# Single-residue edits to a nanobody against a DUF2693 domain-containing protein

Target, the DUF2693 domain-containing protein of a Flavobacteriales bacterium: MNLVKETVAQMKGIPEEKELVEALQKAIFEITFNKLDGEERIMTCTKITDMIPEESRPKTDKKAKEGTVTVWDINAKGWRSFRYDRVTKAVPCIF

Starting nanobody (VHH), numbered sequentially along the chain: DVQLVESGGGLVQPGGSLRLSCAASESSLSGYNVAWYRQGPGEQRELVAVIITDGNTLYADSVKGRFTISRDNAKNMVYLLMSNLRPEDTAVYYCNRSYPAPWGQGTQVTVSS

Co-folded model of the target and the binder:
Amino acid sequence: MNLVKETVAQMKGIPEEKELVEALQKAIFEITFNKLDGEERIMTCTKITDMIPEESRPKTDKKAKEGTVTVWDINAKGWRSFRYDRVTKAVPCIF
Amino acid sequence: DVQLVESGGGLVQPGGSLRLSCAASESSLSGYNVAWYRQGPGEQRELVAVIITDGNTLYADSVKGRFTISRDNAKNMVYLLMSNLRPEDTAVYYCNRSYPAPWGQGTQVTVSS
């Protein structure tokens, strides 16, 4: 818990995939990634369960496909997935 | 350097209300997401409420329906209105923003009969 918060506070580059997923469970991020069509997307997102509307929370322990990250898009008010290997920037917005 | 200052805490009975204030020195809060956190005795600091630059808000389940985060850009202030307070809301409350500043001293909220 404290180590994850310290890692989020000190993040200056793109963390390893596992570390990013763990940090998303504790914080809100601005994630920049390239879509398959080459378009750059900037998304404010989180995996903090308590911050997701109750009716939208996952009802099962479905695991993400290898190489993808599934997050709650705060502005679109919906779930989104992106490929980790297409991320160009990951900035914690709220600790 | 930006410095965050929390205020408005105090001793209050269960069911009572308080309004906390978050001020920033040498910087405007209007361009940032701002959040309130709290840390209870022997507990880790936890996220309570967030206000996004577009005005959207998010709340932890434990405070939904009781707490309201708001912002007044003209006064450069962010507030947390806490209603129907319970003993488990007792904590030191802190604010911070996106692109975080150093933590302030916080403001103590104590809910006790």
């Amino acid at each position: 818990m404290n180590l994850v918060k310290e890692t989020v506070a000190q993040m200056k580059g793109i963390p390893e995939e596992k570390e990013l997923v763990e940090a998303l469970q504790k914080a809100i991020f601005e994630i920049t990634f390239n879509k398959l069509d080459g378009e750059e997307r900037i998304m404010t997102c989180t995996k903090i369960t308590d911050m997701i509307p109750e009716e939208s929370r996952p009802k099962t322990d479905k695991k993400a496909k290898e190489g993808t990250v599934t997050v709650w898009d705060i502005n679109a008010k919906g779930w989104r997935s992106f490929r980790y290997d297409r991320v160009t920037k990951a900035v914690p917005c709220i600790f | 350097d930006v410095q965050l200052v929390e205020s408005g805490g105090g001793l209050v009975q269960p069911g009572g209300s308080l309004r906390l204030s978050c001020a920033a020195s040498e910087s405007s809060l209007s361009g940032y997401n701002v959040a309130w956190y709290r840390q209870g005795p022997g507990e880790q600091r936890e996220l309570v409420a967030v206000i996004i630059t577009d005005g959207n808000t998010l709340y932890a389940d434990s405070v939904k329906g009781r707490f309201t985060i708001s912002r007044d850009n003209a006064k450069n202030m962010v507030y947390l209105l806490m209603s129907n307070l319970r003993p488990e809301d007792t904590a030191v409350y802190y604010c911070n923003r996106s692109y975080p500043a150093p933590w302030g001293q916080g403001t103590q909220v104590t809910v006790s009969s």

All structures and effects described here were computed by a predictive model, not measured, and real binding may differ.

1. Round 1 introduced p.Ala35Asn into CDR1. The starting design, which served as the first parent sequence, could not be placed reliably on the target, so Ala35 had no assignable partners. Judged against the parent sequence, the edit conferred diminished predicted binding and was dropped. The variant's placement was also uncertain, leaving the loss unexplained.

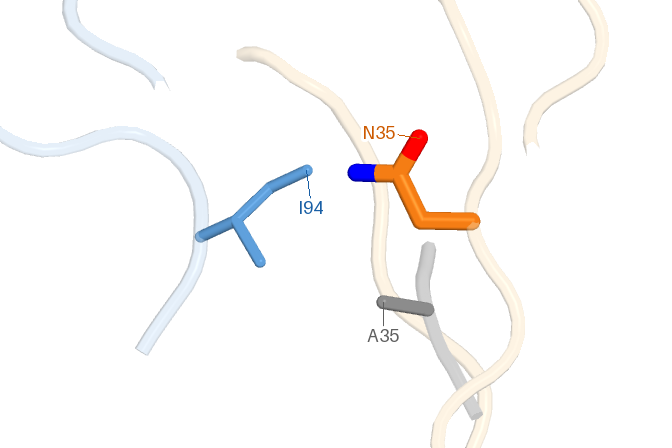
Close-up of p.Ala35Asn with target Ile94, showing the old side chain in gray, the new one in orange and the target residue in blue. These views use one predicted model apiece and draw its polar contacts as dashes; the discussion ignores those that don't recur across predictions.

2. The edit p.Tyr99His replaced a CDR3 tyrosine whose contacts were likewise undefined. In this binder, it did not appreciably alter predicted binding and was not kept. The smaller, more polar ring left the binding mode unresolved.

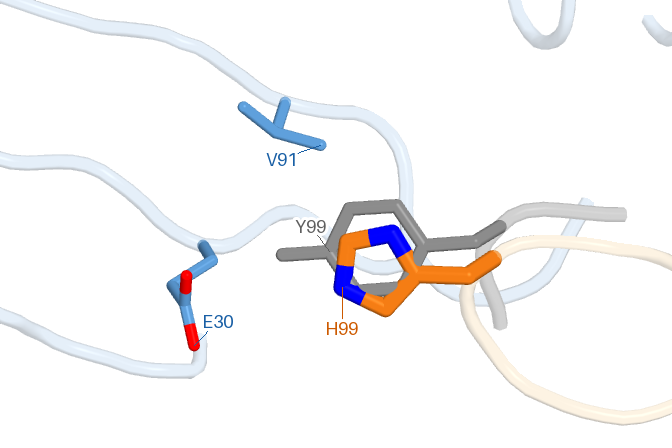
Close-up of p.Tyr99His with target Glu30 and Val91.

3. At the same position, p.Tyr99Ser removed the ring altogether. The variant's predicted binding paralleled that of the parent sequence, which was retained. With neither complex well defined, the tie said little about the value of an aromatic residue here.

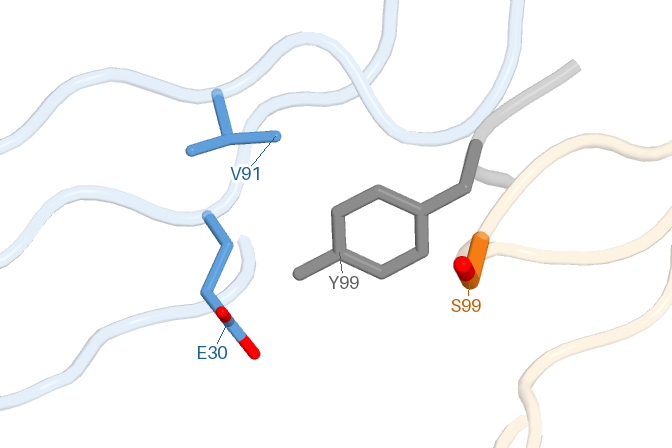
Close-up of p.Tyr99Ser with target Glu30 and Val91.

4. In CDR2, p.Tyr59Lys put a positive charge in place of another tyrosine with no established partners. Once it was introduced, the modelled interaction persisted essentially unaltered, and the edit was set aside. No dependable docking arrangement emerged.

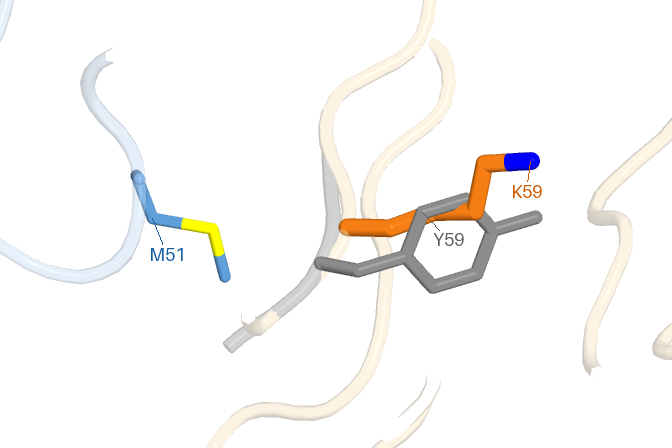
Close-up of p.Tyr59Lys with target Met51.

5. The edit p.Val50Ile added a methylene group to a CDR2 valine whose position against the target was unknown. Versus the parent sequence, the variant was predicted to bind worse and was discarded. Its orientation remained uncertain, so no contact could account for the result.

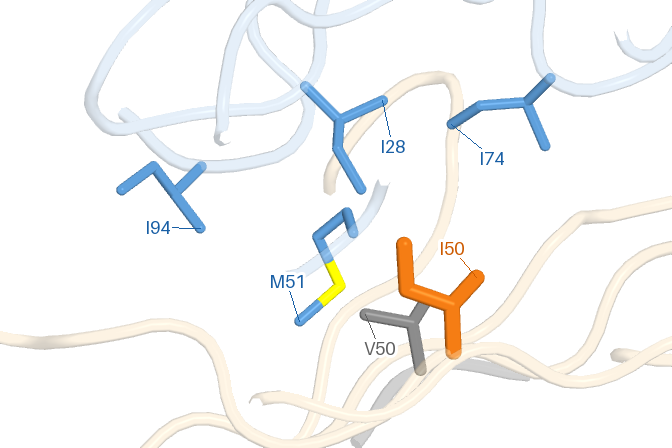
Close-up of p.Val50Ile with target Ile28, Met51, Ile74 and Ile94.

6. In CDR1, p.Asn33Leu exchanged a polar amide, again without assignable contacts, for a hydrophobic side chain of similar size. Judged against the parent sequence, it conferred improved predicted binding and was carried forward. The binder now adopted a defined position, with Leu33 resting against target Ile94. Leucine probably supplied a nonpolar anchor, covering this strand residue without the cost of stripping water from an amide.

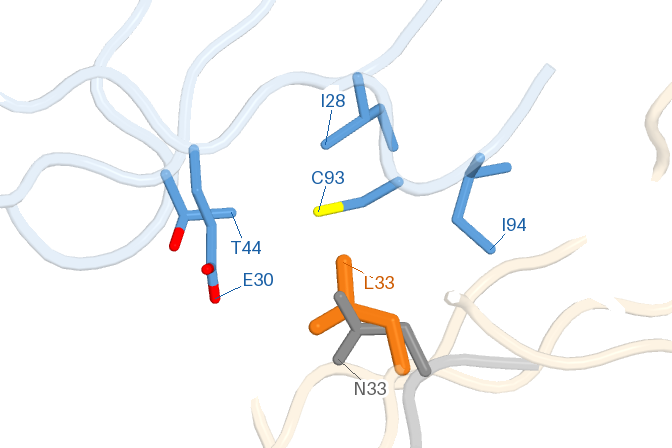
Close-up of p.Asn33Leu with target Ile28, Glu30, Thr44, Cys93 and Ile94.

7. The edit p.Thr53Lys lengthened a CDR2 residue that had made no consistent contact with the target. In this binder, it boosted predicted binding, and it joined Leu33 in the parent sequence. Lys53 formed a salt bridge with target Glu30, suggesting that its reach and positive charge engaged an acidic group unavailable to threonine.

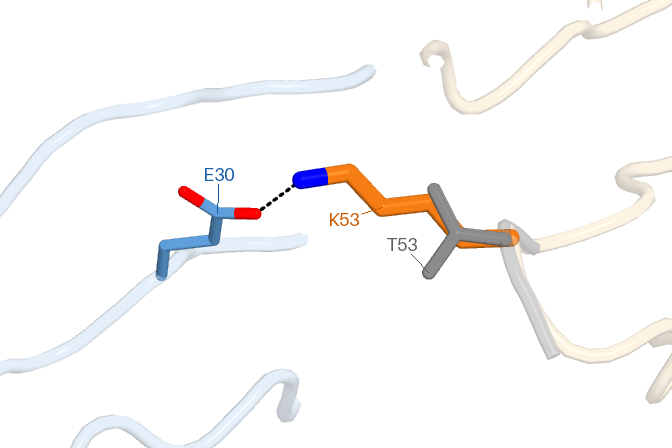
Close-up of p.Thr53Lys with target Glu30.

8. In CDR3, p.Ser98Gly removed a side chain that had lain against target Cys93. The variant's predicted binding underperformed that of the parent sequence, so serine stayed. Gly98 only grazed target Cys93 and Ile94. The loss of a small, close contact was a likely cause, perhaps together with added loop flexibility.

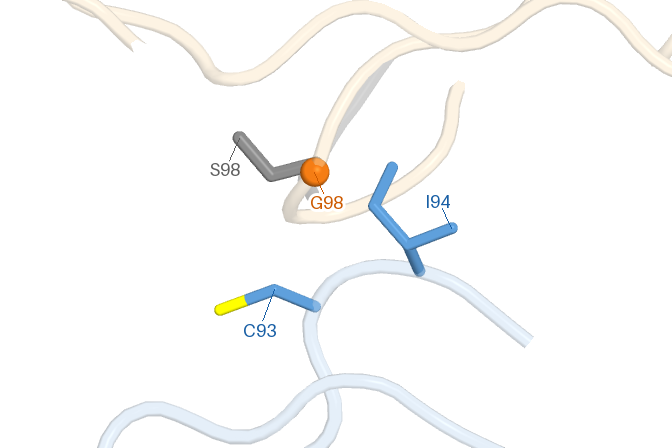
Close-up of p.Ser98Gly with target Cys93 and Ile94.

9. The edit p.Pro102Thr altered a CDR3 proline with no persistent target partner. Once it was introduced, the modelled interaction weakened greatly, and the edit was rejected. Thr102 had no lasting partner either, so direct contacts did not explain the loss. Proline's restricted backbone may have held the short loop in a useful shape.

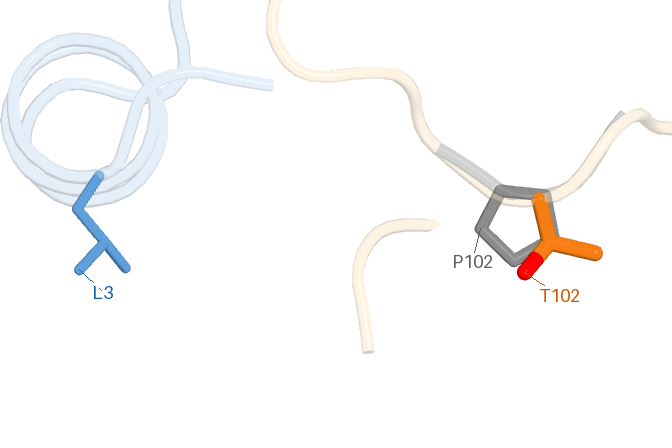
Close-up of p.Pro102Thr with target Leu3.

10. In CDR2, p.Ile52Leu moved the branch point of a side chain that had pressed against target Ile74. Versus the parent sequence, the variant was expected to bind worse and was not kept. Leu52 still met Ile74, so any explanation was subtle: the β-branched isoleucine may have fitted more closely or better supported the local backbone.

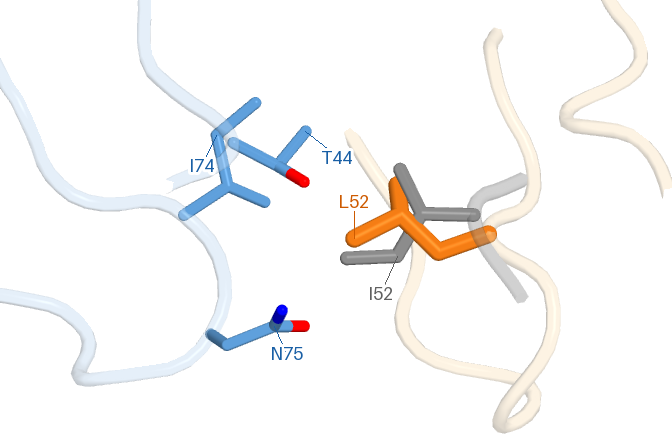
Close-up of p.Ile52Leu with target Thr44, Ile74 and Asn75.

11. The edit p.Tyr59Pro replaced a CDR2 residue that now brushed target Asp50 and Met51. Judged against the parent sequence, it conferred diminished predicted binding and was dropped. Pro59 kept both marginal contacts, and binder Gln44 gained one with target Asn2. These contacts did not explain the decline, but proline lacks a backbone amide hydrogen and may have disturbed the binder's strand.

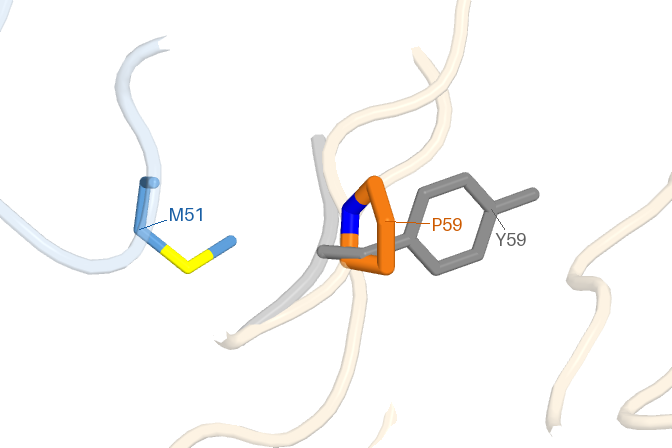
Close-up of p.Tyr59Pro with target Met51.

12. The edit p.Leu58Tyr placed an aromatic ring at a CDR2 position where leucine had nestled against target Met51 and Ile74. In this binder, it sharply reduced predicted binding, and leucine was retained. The variant could no longer be placed reliably. A rigid, hydroxyl-bearing ring was probably a poor fit between these nonpolar target residues.

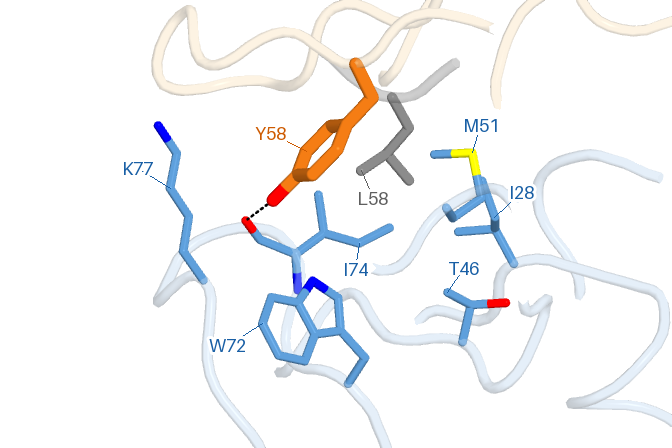
Close-up of p.Leu58Tyr with target Ile28, Thr46, Met51, Trp72, Ile74 and Lys77.

13. With p.Ile52Arg, a long, charged side chain replaced the isoleucine adjoining target Ile74. The variant's predicted binding fell far below that of the parent sequence, and it was discarded. The defined binding mode was lost, plausibly because a guanidinium group was costly to accommodate at a hydrophobic contact. Together with round 10, this suggested that both shape and nonpolar character mattered here.

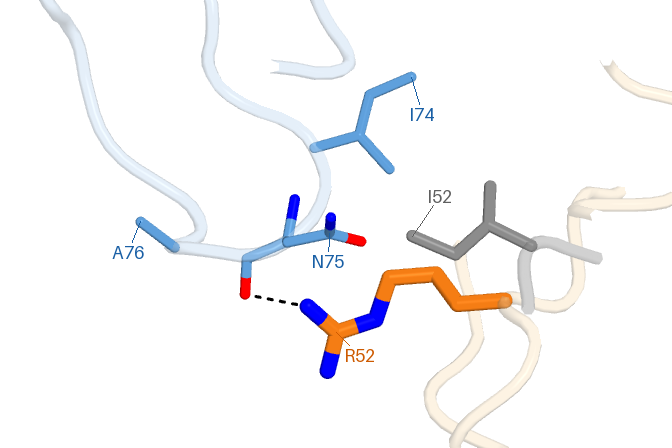
Close-up of p.Ile52Arg with target Ile74, Asn75 and Ala76.

14. The edit p.Tyr59Leu substituted an aliphatic side chain for the ring that skirted target Asp50 and Met51. Once it was introduced, the modelled interaction remained about the same, and the parent sequence stood. Leu59 made the same glancing contacts, implying that the ring contributed little.

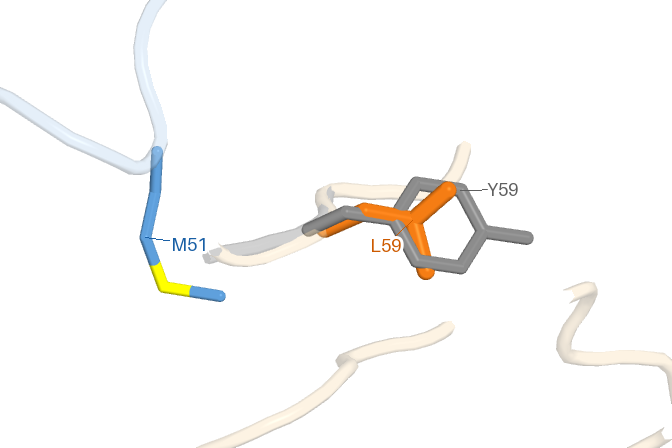
Close-up of p.Tyr59Leu with target Met51.

15. In CDR2, p.Asn56Leu removed an amide that had hydrogen-bonded to the backbone of target Ile74. Versus the parent sequence, the variant was predicted to bind far worse and was rejected. Its placement became uncertain. Leucine's side chain cannot form that bond, which had probably helped to align CDR2 with the target loop.

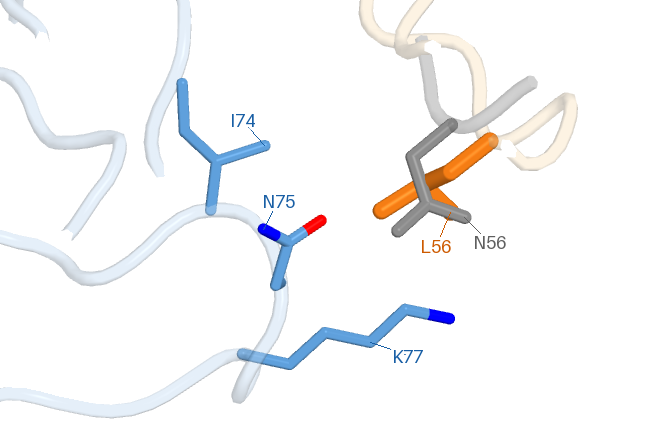
Close-up of p.Asn56Leu with target Ile74, Asn75 and Lys77.

16. The edit p.Tyr59Arg introduced a positive charge where tyrosine lightly touched target Asp50 and Met51. Judged against the parent sequence, it conferred no clear change in predicted binding and was not adopted. Arg59 remained peripheral and formed no salt bridge with Asp50, although binder Ile52 gained a contact with target Asn75. The position appeared largely indifferent to side-chain chemistry, provided proline was avoided.

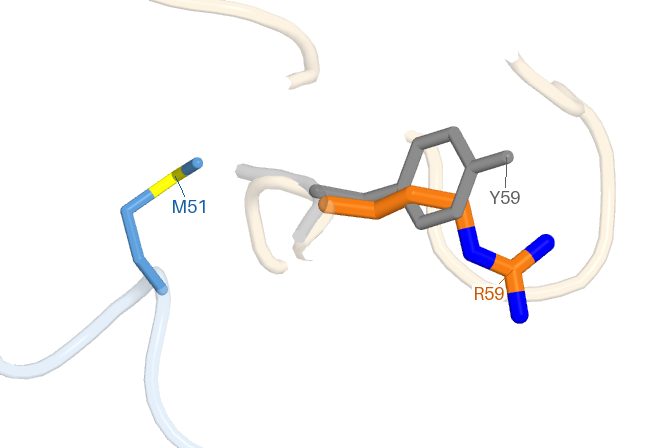
Close-up of p.Tyr59Arg with target Met51.

17. In CDR2, p.Asp54Gly removed an acidic side chain that had only skimmed target Asn75. In this binder, the edit boosted predicted binding and entered the parent sequence. Gly54 made no regular contact itself, while binder Ile52 now also lay against Asn75. Glycine may have eased the loop's turn or removed an unhelpful charge. The added Ile52 contact was unlikely to be the whole reason, since it had appeared without benefit in round 16.

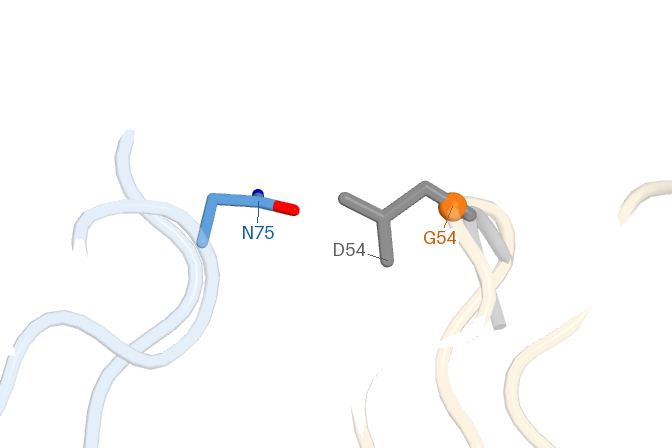
Close-up of p.Asp54Gly with target Asn75.

18. The edit p.Leu58Ile substituted an isomer for the leucine lying against target Met51 and Ile74. The variant's predicted binding underperformed that of the parent sequence, and leucine stayed. Ile58 kept both partners, so the loss probably reflected finer details of fit. As in round 12, the site seemed selective for leucine's shape.

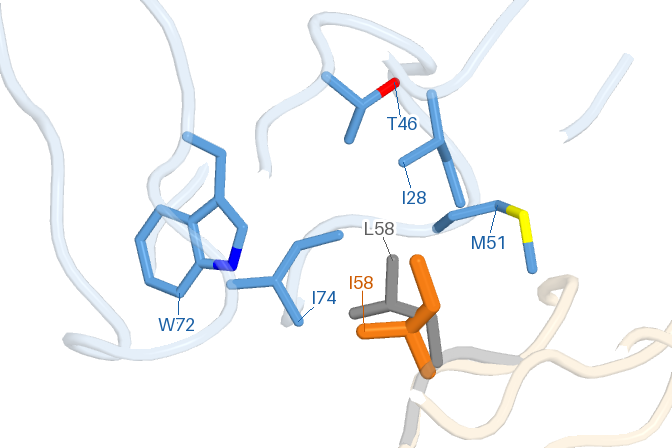
Close-up of p.Leu58Ile with target Ile28, Thr46, Met51, Trp72 and Ile74.

The best design overall carried p.Asn33Leu + p.Thr53Lys + p.Asp54Gly. It was predicted to bind far better than the starting nanobody, and its interface was modelled with moderate confidence.

Final sequence: DVQLVESGGGLVQPGGSLRLSCAASESSLSGYLVAWYRQGPGEQRELVAVIIKGGNTLYADSVKGRFTISRDNAKNMVYLLMSNLRPEDTAVYYCNRSYPAPWGQGTQVTVSS

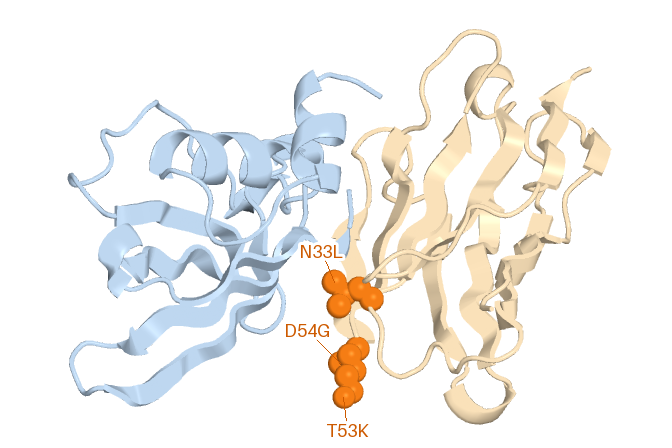
The whole final complex, with the target in pale blue, the binder in pale orange and side chains that differ from the start as orange spheres.

In the final model, target Ile94 was surrounded by binder Leu33, Ala35, Leu47 and Val50, with Val50 also reaching target Ile28. Binder Leu58 covered target Met51 and Ile74, and binder Ile52 met Ile74 and Asn75. Binder Ser98, Tyr99 and Tyr37 lay against target Cys93, Val91 and Phe95, respectively. Binder Asn56 hydrogen-bonded to the backbone of target Ile74 and Asn75. Unedited framework residues added further polar contacts, including a salt bridge from binder Asp61 to target Arg57. The bridge from Lys53 to target Glu30 was not evident in this model, so its persistence was uncertain.

For this target, the predictions favored closely fitted aliphatic side chains over the hydrophobic surface: leucine at binder positions 33 and 58 and isoleucine at 52. They also favored a hydrogen-bonding asparagine at 56, lysine at 53, glycine at 54, serine at 98 and proline at 102, while position 59 tolerated varied side chains. They disfavored charge at 52, an aromatic ring at 58, even isomeric swaps at either site, a nonpolar replacement at 56, proline at 59, glycine at 98 and threonine at 102. Ala35 and Val50 were preferred to the larger residues tried, although those comparisons preceded any defined binding mode.